# Shaping an antibody interface against the toxin RelE

The target is the bacterial addiction module toxin RelE: MGYKLSIEKPALKTLKKIPKPYKQKIIETINMLKDNPKPLGAKKLVGRDGWRIRINDYRIIYITKESISTILVISIGHRKNIYRH

The starting binder is an antibody Fv, numbered sequentially along each chain: VH: QVQLVESGGGVVRPGRSLRLSCAASGFIISDYDTNWVRQAPGKGLEWVAYIIPYGARQYYRDSVKGRFTISRDDSKNTLYLQMNSLRTEDTAVYYCARDGSSDIYNIDSIGTFDVWGLGTTVTVSS VL: DIVMTQSPLSLSVTPGEPASISCRSSQSFFDNNDNNDPDWYLQKPGHSPQLLIYLSSNRASGVPDRFSGSGSGTEYTLKISRVEAEDVGVYYCMQDYYYTYTFGQGTKLEIK

Predicted starting complex, target first:
């Protein structure tokens, strides 16, 4: 049993602009959420639904929509823009 | 080959409801974000709503929020727009449009409306 | 909210002559905004819109090379090097903003 993956459009647009070494690591991490939605290093968000994973200076925020067996990636952000997440 | 065909338009009085359908062929709708765009008579294009794969999220322009519901049936390869509490300013030709793939390995064209339907006309009048 | 302003709103061109249409956004996206560069669409009379140029400068499949796009920041331009009769219609720029999309008002191109 695995999860489907859906990504919000702003997160996809951010991912498009990330330099290739970090982009590839982020893509691999997101893709692995389909098989393991709580990988090592995932932290539950405080005061809201969802999880985050840090990869270098980037963080990925996502939720698991159990009713439709889907991982929804909400945002991808650089620490420079942390206040916009 | 790749095609979108809208249906369900008509003439209704204000306050009534209509449901638009958009049948996709030549591609799998669940791989794409899909949109409704409208055009009032003699006016420009206006984006209405989009929905991301598996129905995970829906987004609306402010003027239709709470009245319109975008949905899709992936098993029928079909996008829908349920329009409730219709107003005269909702009178338009309604197009469905495909935008870029949700596949994270092929994101260069995300947000670009590359396939458009033929449109279906909705007229809201007394 | 953003506004996309096209200029001119109408133009009449002798066949074989160039045409230029500008699109300006009301808001700068340089502050780590993840928005795309604008697209350009053509709506020929009696037809649905069709993609011409995506992400400022990329021609869609089947679009003749007489069409070109350029720009940066808040100002973008569509150029037609030699207008032909089949180019008649209304041209729209489109810009995304976060979870929404905004079209310009349209520029009607006619043959003189």
């Amino acid at each position: 049993m695995g999860y489907k993956l859906s990504i919000e459009k702003p997160a996809l647009k951010t991912l498009k602009k990330i330099p290739k070494p970090y982009k590839q690591k982020i893509i691999e991490t997101i893709n692995m959420l389909k098989d393991n939605p709580k990988p090592l290093g995932a932290k539950k968000l405080v005061g809201r639904d969802g999880w985050r994973i840090r990869i270098n200076d980037y963080r990925i925020i996502y939720i698991t929509k159990e009713s439709i067996s889907t991982i929804l990636v909400i945002s991808i952000g650089h620490r420079k823009n942390i206040y916009r997440h | 080959q790749v095609q979108l065909v809208e249906s369900g338009g008509g003439v209704v009085r204000p306050g009534r409801s209509l449901r638009l359908s958009c049948a996709a062929s030549g591609f799998i709708i669940s791989d794409y974000d899909t949109n409704w765009v409208r055009q009032a008579p003699g006016k420009g294009l206006e984006w209405v709503a989009y929905i991301i794969p598996y129905g995970a999220r829906q987004y609306y322009r402010d003027s239709v929020k709470g009245r319109f519901t975008i949905s899709r049936d992936d098993s029928k390869n079909t996008l829908y727009l349920q329009m409730n509490s219709l107003r005269t300013e909702d009178t338009a030709v309604y197009y469905c449009a495909r935008d870029g793939s949700s596949d994270i390995y092929n994101i260069d064209s995300i947000g670009t409306f590359d396939v458009w339907g033929l449109g279906t006309t909705v007229t809201v009048s007394s | 909210d953003i506004v996309m302003t096209q200029s001119p709103l109408s133009l009449s061109v002798t066949p074989g002559e160039p045409a230029s249409i500008s699109c300006r956004s009301s808001q700068s996206f340089f502050d780590n905004n993840d928005n795309n560069d604008p697209d350009w669409y053509l709506q020929k009379p009696g037809h649905s819109p069709q993609l011409l140029i995506y992400l400022s400068s990329n021609r869609a499949s089947g679009v003749p090379d007489r069409f070109s796009g350029s720009g940066s920041g808040t100002e973008y331009t569509l150029k037609i090097s030699r207008v032909e009769a089949e180019d008649v219609g209304v041209y729209y720029c489109m810009q995304d903003y976060y979870y929404t999309y905004t079209f310009g008002q349209g520029t009607k191109l006619e043959i003189k």

Every structure and binding outcome described here comes from computational prediction rather than measurement.

## The heavy-chain loops and their neighbours

Problem: Is binding to the target diminished in the H:I52N mutant? (H: and L: mark the binder's heavy and light chains; residues without a prefix are the target's.)

Solution: Yes, predicted binding is diminished. H:Ile52, in CDR-H2, only grazes Ser6, Ile7 and Leu72, yet with asparagine there the complex cannot be modelled reliably. A nonpolar side chain may fit better against these target strands. The starting design remains the incumbent, the best so far, on which each mutant is built.

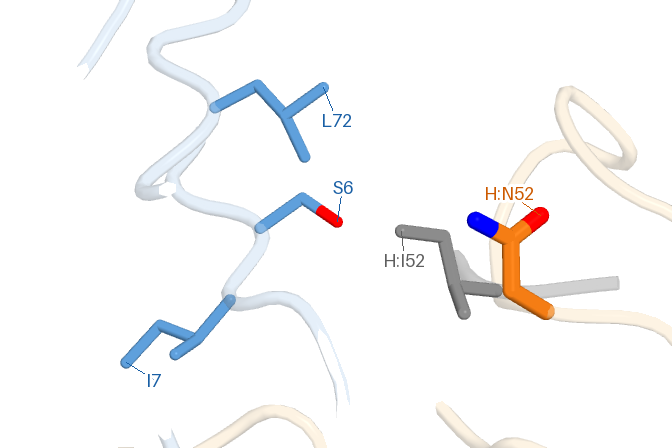
H:I52N beside Ser6, Ile7 and Leu72, with the old side chain gray, the new one orange and target residues blue. The close-ups each come from a single predicted structure, whose polar contacts are dashed; the discussion ignores those that don't recur across predictions.

Problem: In your view, is H:P53K with H:I107L a gain or a loss for binding?

Solution: Seemingly a gain, as modelled. H:Lys53 gives up the proline's backbone hydrogen bond to Ser6 and only brushes Leu5 and Ser6. In CDR-H3, H:Leu107 rests against Leu15 and Lys16 just as isoleucine does. These contacts do not explain the gain or show which mutation supplies it. Both enter the incumbent.

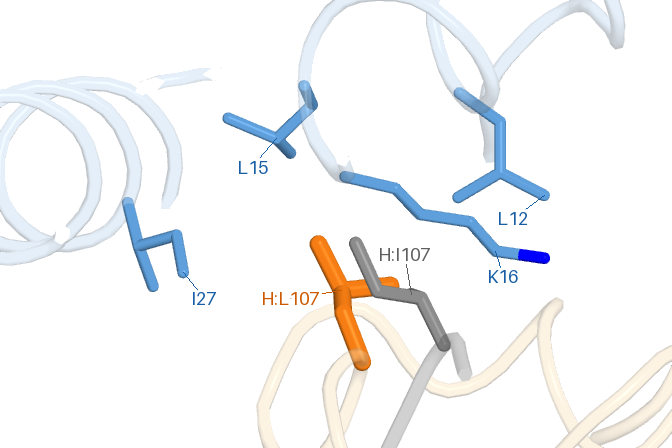
H:I107L beside Leu12, Leu15, Lys16 and Ile27.

Problem: Say whether H:I52T with H:K53P raises binding.

Solution: It doesn't; it lowers predicted binding. In the incumbent, H:Ile52 lies against Glu8, which the smaller threonine hardly reaches, and the restored proline only skims Ser6. Lost packing is a plausible cause, though the return to proline may also matter.

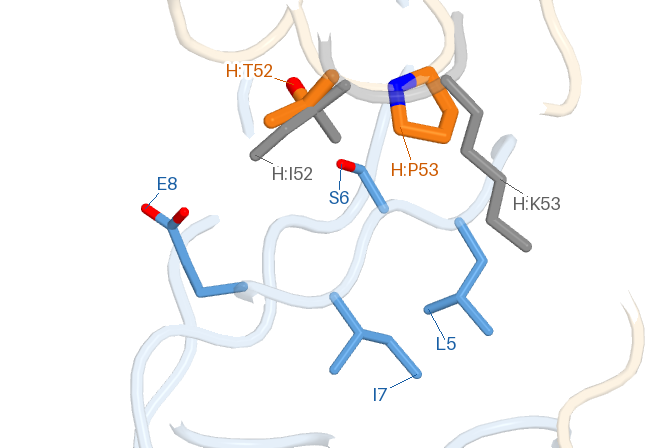
H:I52T and H:K53P beside Leu5, Ser6, Ile7 and Glu8.

Problem: Is H:A56E with L:L55S likely to make the binder stickier toward the target?

Solution: No, binding is predicted to be unchanged. H:Glu56 replaces alanine's backbone hydrogen bond to Lys65 with packing and a salt bridge. In CDR-L2, L:Ser55 turns a faint contact with Lys16 into a hydrogen bond. Such polar pairs may only repay the cost of shedding water. Neither mutation is kept.

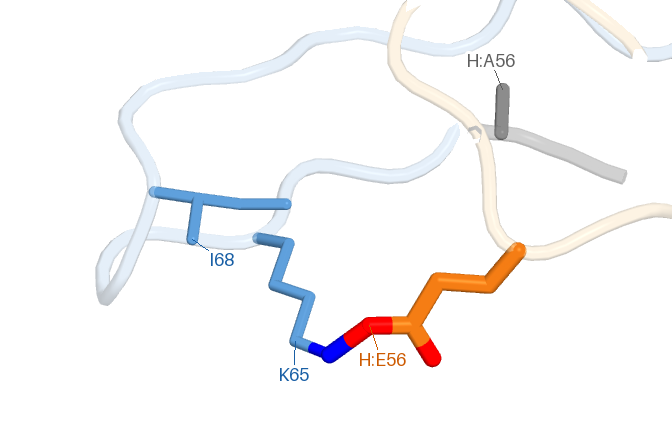
H:A56E near Lys65 and Ile68, with the old binder laid onto the new pose.

Problem: Could you assess whether L:D96S with L:Y98G makes a better or a worse binder?

Solution: Neither; it stays comparable in the prediction, and the incumbent stands. In CDR-L3, the salt bridge from L:Asp96 to Lys13 becomes a serine hydrogen bond, suggesting that the charge is dispensable. L:Tyr98 only brushes Lys9 and Pro10, so glycine has little contact to lose.

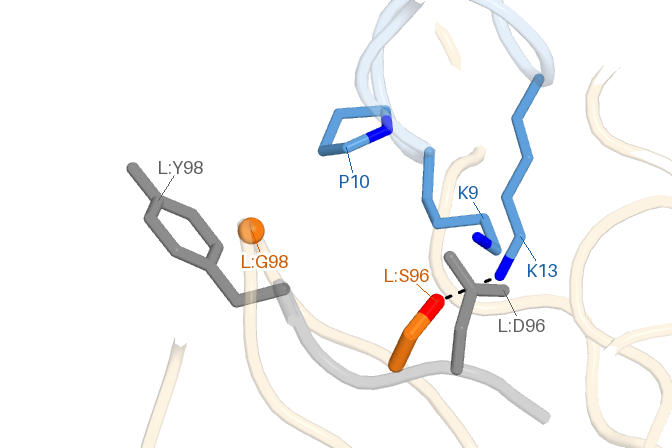
L:D96S and L:Y98G beside Lys9, Pro10 and Lys13.

Problem: Is binding diminished in the mutant carrying H:A56L and H:I104F?

Solution: No; predicted binding is enhanced. H:Leu56 trades the backbone hydrogen bond to Lys65 for packing against Lys65, Thr70 and Leu72. H:Phe104 keeps isoleucine's contact with Ile7 and also reaches Ile27, Ile30 and Asn31, although neighbouring residues lose contacts with Ile27 and Leu15. Both larger side chains probably bury more nonpolar surface, but their contributions cannot be separated. This mutant becomes the incumbent.

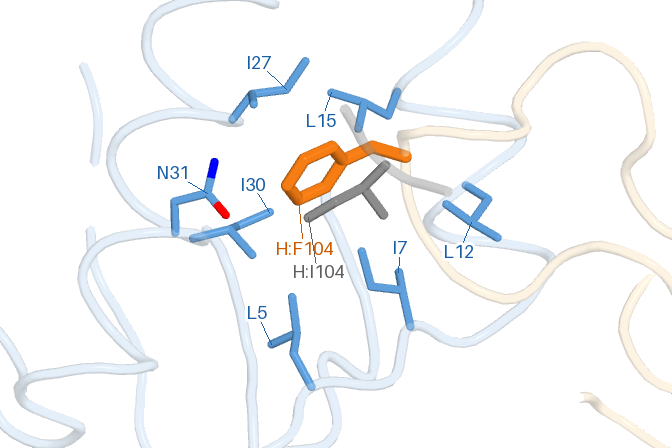
H:I104F among target residues including Ile7, Ile27, Ile30 and Asn31.

## Around Glu8, Lys9 and the target's strands

Problem: Would you judge H:Y50Q with L:Q95Y a gain or a loss for binding?

Solution: Seemingly a large loss, as computed. H:Tyr50 lightly touches Glu8 and Lys9, and glutamine retains only the touch on Lys9. L:Gln95 grazes Lys13, whereas tyrosine there finds no lasting contact. Such faint contacts hardly explain the drop. The effect may be indirect, since H:Tyr54 also comes away from Leu5 and Thr70.

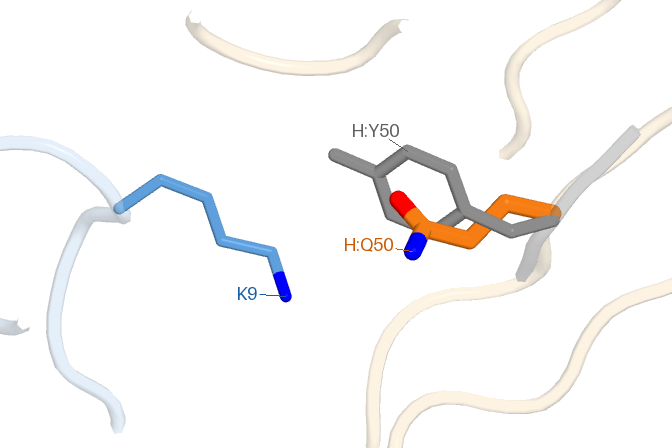
H:Y50Q near Lys9, with the old binder laid onto the new pose.

Problem: Say whether H:R57V with H:Y105L raises binding.

Solution: It doesn't; predicted binding is flat. H:Val57 loses arginine's salt bridge to Glu8 but packs against both Glu8 and Leu72, which may compensate. H:Tyr105 has only a glancing contact with Asn31, and leucine makes no stable one. The incumbent stays.

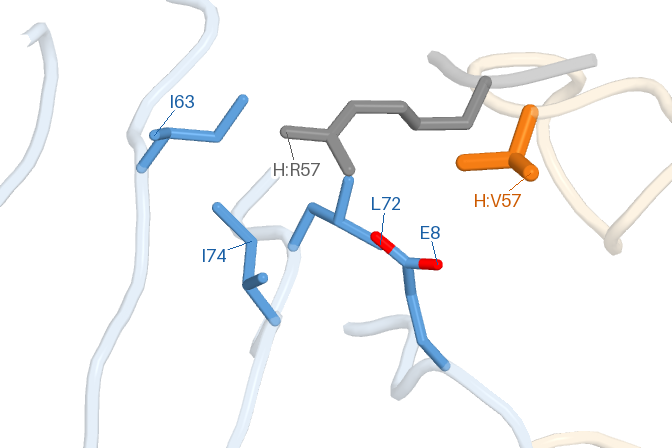
H:R57V beside Glu8, Ile63, Leu72 and Ile74.

Problem: Is H:Y54L with H:L56H likely to make the binder stickier?

Solution: No, it is predicted to be far less sticky. In the incumbent, H:Tyr54 covers Lys4, Leu5 and Thr70, while H:Leu56 covers Lys65, Thr70 and Leu72. The mutant has no trustworthy placement on the target. Shrinking one side chain and making the other more polar may undo this shared patch.

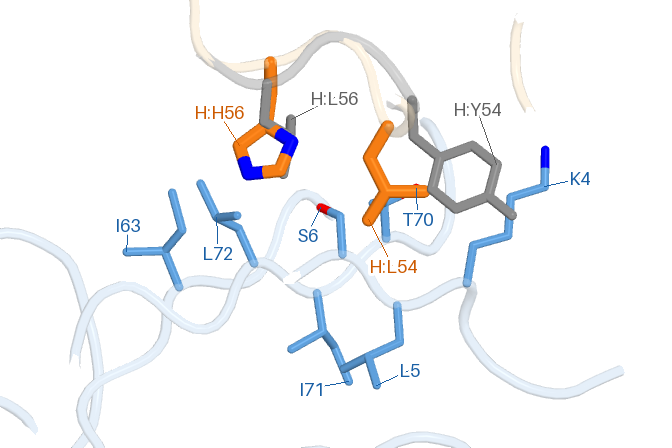
H:Y54L and H:L56H near Lys4, Leu5, Thr70 and Leu72, with the mutant laid onto the earlier design's pose.

Problem: Could I trouble you to assess whether H:Y59W with H:F104S makes a better or a worse binder?

Solution: A far worse binder, by prediction. H:Trp59 loses tyrosine's hydrogen bond to Glu8. H:Ser104 exchanges phenylalanine's broad packing for a hydrogen bond to the Leu5 backbone. The binder shifts, and the salt bridge from H:Asp33 to Lys9 breaks. Either mutation could be responsible.

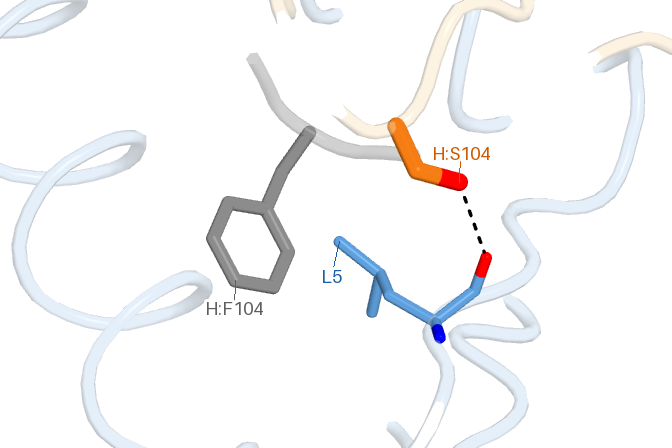
H:F104S near Leu5, with the old binder laid onto the new pose.

Problem: Is binding diminished in the mutant carrying H:I52F and H:L56Y?

Solution: Yes, predicted binding is greatly diminished. H:Ile52 sits against Glu8 and H:Leu56 against Lys65, Thr70 and Leu72, but with aromatic rings at both positions no dependable complex emerges. One or both rings may be too bulky for the space along the strands.

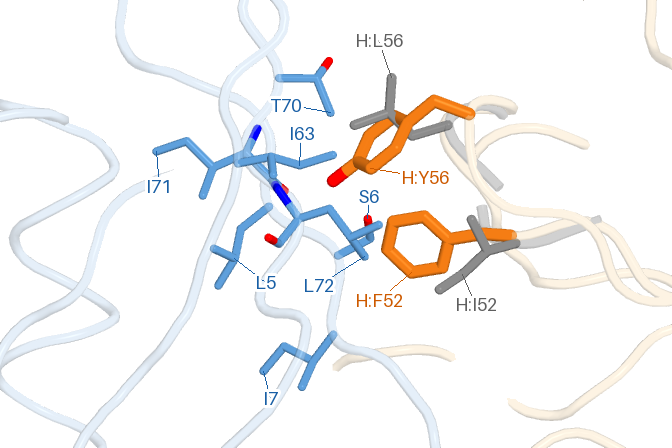
H:I52F and H:L56Y near Ser6, Ile7, Thr70 and Leu72, with the mutant laid onto the earlier design's pose.

Problem: In your view, is H:Y50V with H:G111Y a gain or a loss?

Solution: Seemingly a large loss in modelled binding. Valine gives up the light contacts of H:Tyr50 with Glu8 and Lys9. In CDR-H3, H:Tyr111 forms a backbone hydrogen bond with Lys9, which glycine only grazes. However, the binder moves, separating H:Asp33 from Lys9 and H:Tyr54 from Lys4. That rearrangement probably outweighs the new bond.

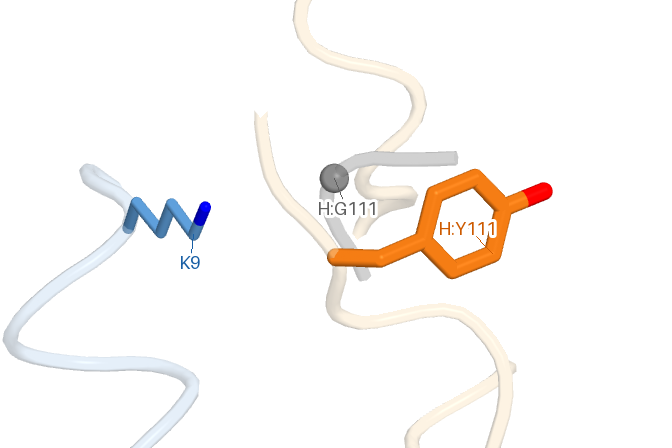
H:G111Y beside Lys9.

## The loops facing the helix from Lys9 to Lys17

Problem: Say whether L:D96L raises binding.

Solution: It does, in the prediction. L:Asp96 forms a salt bridge with Lys13, whereas leucine leans against Lys9. Elsewhere, H:Leu107 regains Leu15 and L:Tyr98 settles onto Pro10, while H:Ile110 and L:Tyr101 lose their packing on Lys9. Lysine has a long hydrocarbon stem, and covering it may be worth more here than a polar bond from aspartate or serine. The mutation joins the incumbent.

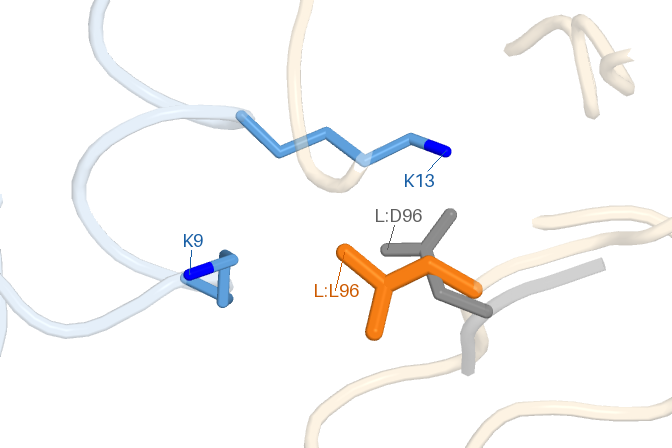
L:D96L beside Lys9 and Lys13.

Problem: Is H:Y105R with L:Y98L likely to make the binder stickier?

Solution: No, binding is expected to be unchanged. Neither H:Tyr105 nor its arginine replacement holds a stable contact, and L:Leu98 meets Pro10 as tyrosine does. With the interface much the same, the incumbent stays.

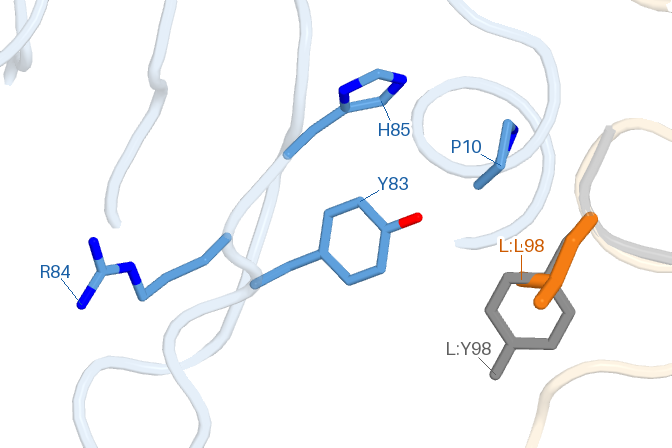
L:Y98L with Pro10, Tyr83, Arg84 and His85.

Problem: Could you assess whether H:Y105W with L:Y99G makes a better or a worse binder?

Solution: A much worse binder, as modelled. H:Trp105 reaches Ile27 and Asn31, where tyrosine has no firm hold. Glycine, however, removes the packing of L:Tyr99 against Glu8 and Pro10, and the binder shifts. The missing ring is a likely cause, though the tryptophan cannot be ruled out.

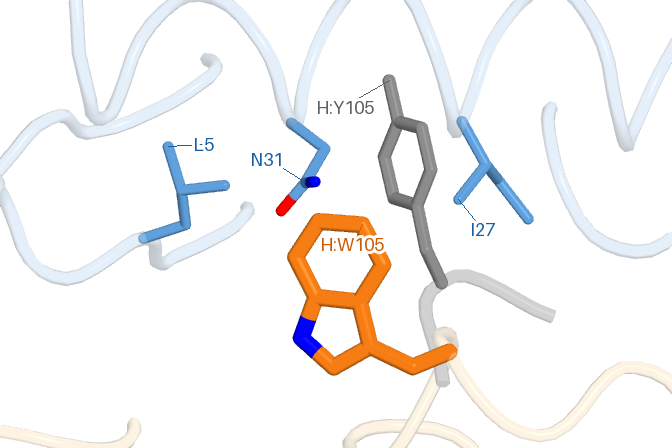
H:Y105W near Leu5, Ile27 and Asn31, with the old binder laid onto the new pose.

Problem: Is binding diminished in the L:Y98K mutant?

Solution: No, predicted binding is undiminished, though no better, so the incumbent stands. Tyrosine rests on Pro10, while lysine only skims Lys9 and Pro10. Together with the glycine and leucine mutants, this suggests that the ring of L:Tyr98 contributes little.

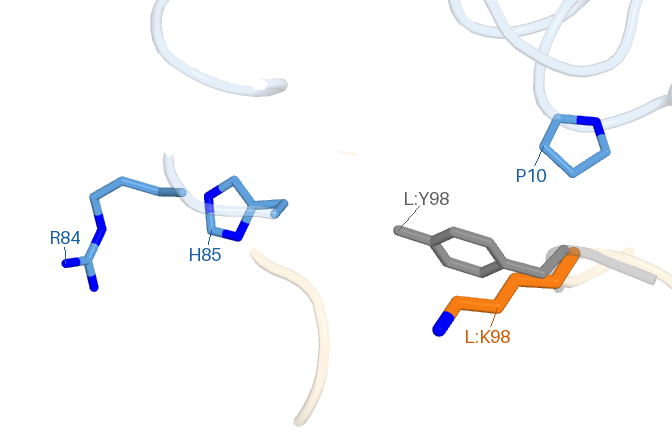
L:Y98K with Pro10, Arg84 and His85.

Problem: Would you kindly tell me whether L:F29I with L:F30V is a gain or a loss?

Solution: Seemingly neither; the prediction is a wash. In CDR-L1, isoleucine loses the contact of L:Phe29 with Lys13, and neither L:Phe30 nor valine engages the target steadily. That Lys13 contact appears dispensable. Neither mutation is carried forward.

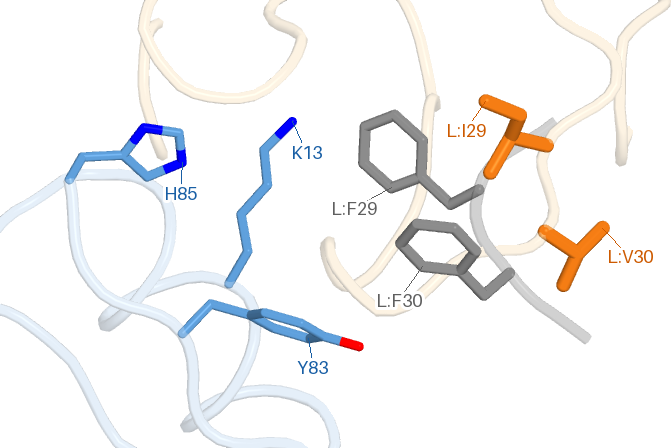
L:F29I and L:F30V with Lys13, Tyr83 and His85.

Problem: Say whether H:D33Y with H:Y50R raises binding.

Solution: It doesn't; it lowers computed binding. In CDR-H1, H:Tyr33 replaces the salt bridge to Lys9 with hydrogen bonds to the Ile7 and Lys9 backbone, plus packing against Lys9 and Leu12. H:Arg50, like tyrosine, makes only faint contact, and CDR-H2 loses packing on Leu5, Ser6 and Glu8. Removing a negative charge and adding a positive one near Lys9 may cost more than the new contacts return.

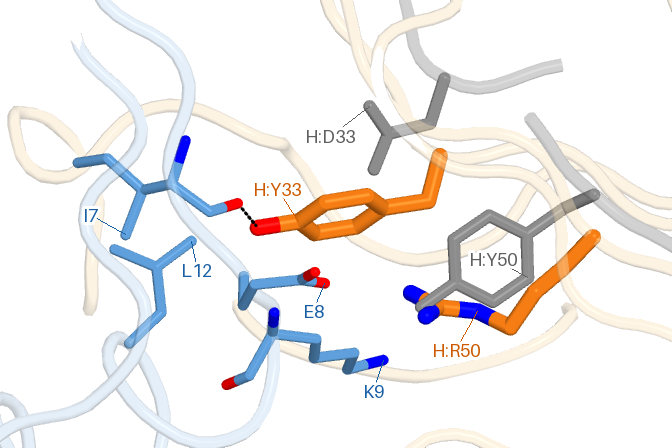
H:D33Y and H:Y50R beside Ile7, Glu8, Lys9 and Leu12.

## The whole interface

The best design carries H:P53K, H:A56L, H:I104F, H:I107L and L:D96L. It is predicted to bind far better than the start, and its interface is modelled with confidence.

Its sequence is: VH: QVQLVESGGGVVRPGRSLRLSCAASGFIISDYDTNWVRQAPGKGLEWVAYIIKYGLRQYYRDSVKGRFTISRDDSKNTLYLQMNSLRTEDTAVYYCARDGSSDFYNLDSIGTFDVWGLGTTVTVSS VL: DIVMTQSPLSLSVTPGEPASISCRSSQSFFDNNDNNDPDWYLQKPGHSPQLLIYLSSNRASGVPDRFSGSGSGTEYTLKISRVEAEDVGVYYCMQLYYYTYTFGQGTKLEIK

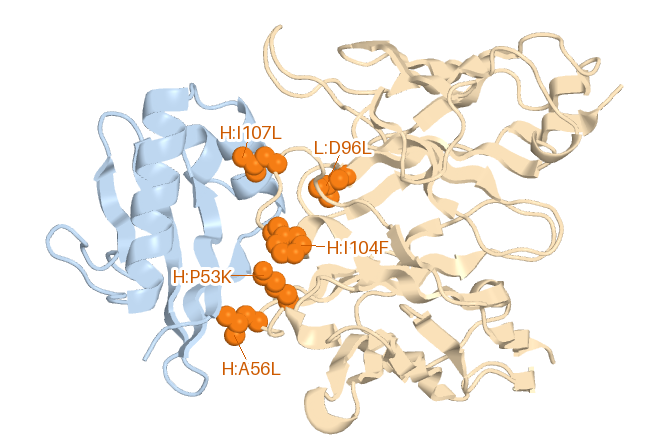
The final complex, with the target pale blue, the binder pale orange and side chains that differ from the start as orange spheres.

Along the target's strands, the predictions favor closely fitted, largely nonpolar packing: H:Ile52 on Ser6 and Glu8, the H:Tyr54 ring on Lys4, Leu5 and Thr70, and H:Leu56 on Lys65, Thr70 and Leu72. H:Lys53 and H:Phe104 each arrive in a favorable pair, so their separate worth is uncertain, and H:Phe104 is not among the final model's firm contacts.

Around the helix, the predictions favor meeting Lys9 with both charge and nonpolar surface, through salt bridges from H:Asp33 and H:Asp99 and packing from L:Leu96. They also favor keeping H:Tyr59 on Glu8, L:Tyr99 on Glu8 and Pro10, and the aliphatic H:Leu107 and H:Ile110 along Leu12, Lys13, Leu15 and Lys16. L:Tyr98 tolerates varied replacements, and salt bridges to Lys13 or Lys65 bring no evident advantage.

Judging mostly from paired mutations, the predictions disfavor polar or aromatic replacements for H:Ile52, rings in place of H:Leu56, and smaller side chains at H:Tyr54, H:Phe104 or L:Tyr99. They also argue against replacing H:Tyr50, however slight its contacts look, or breaking the salt bridge between H:Asp33 and Lys9.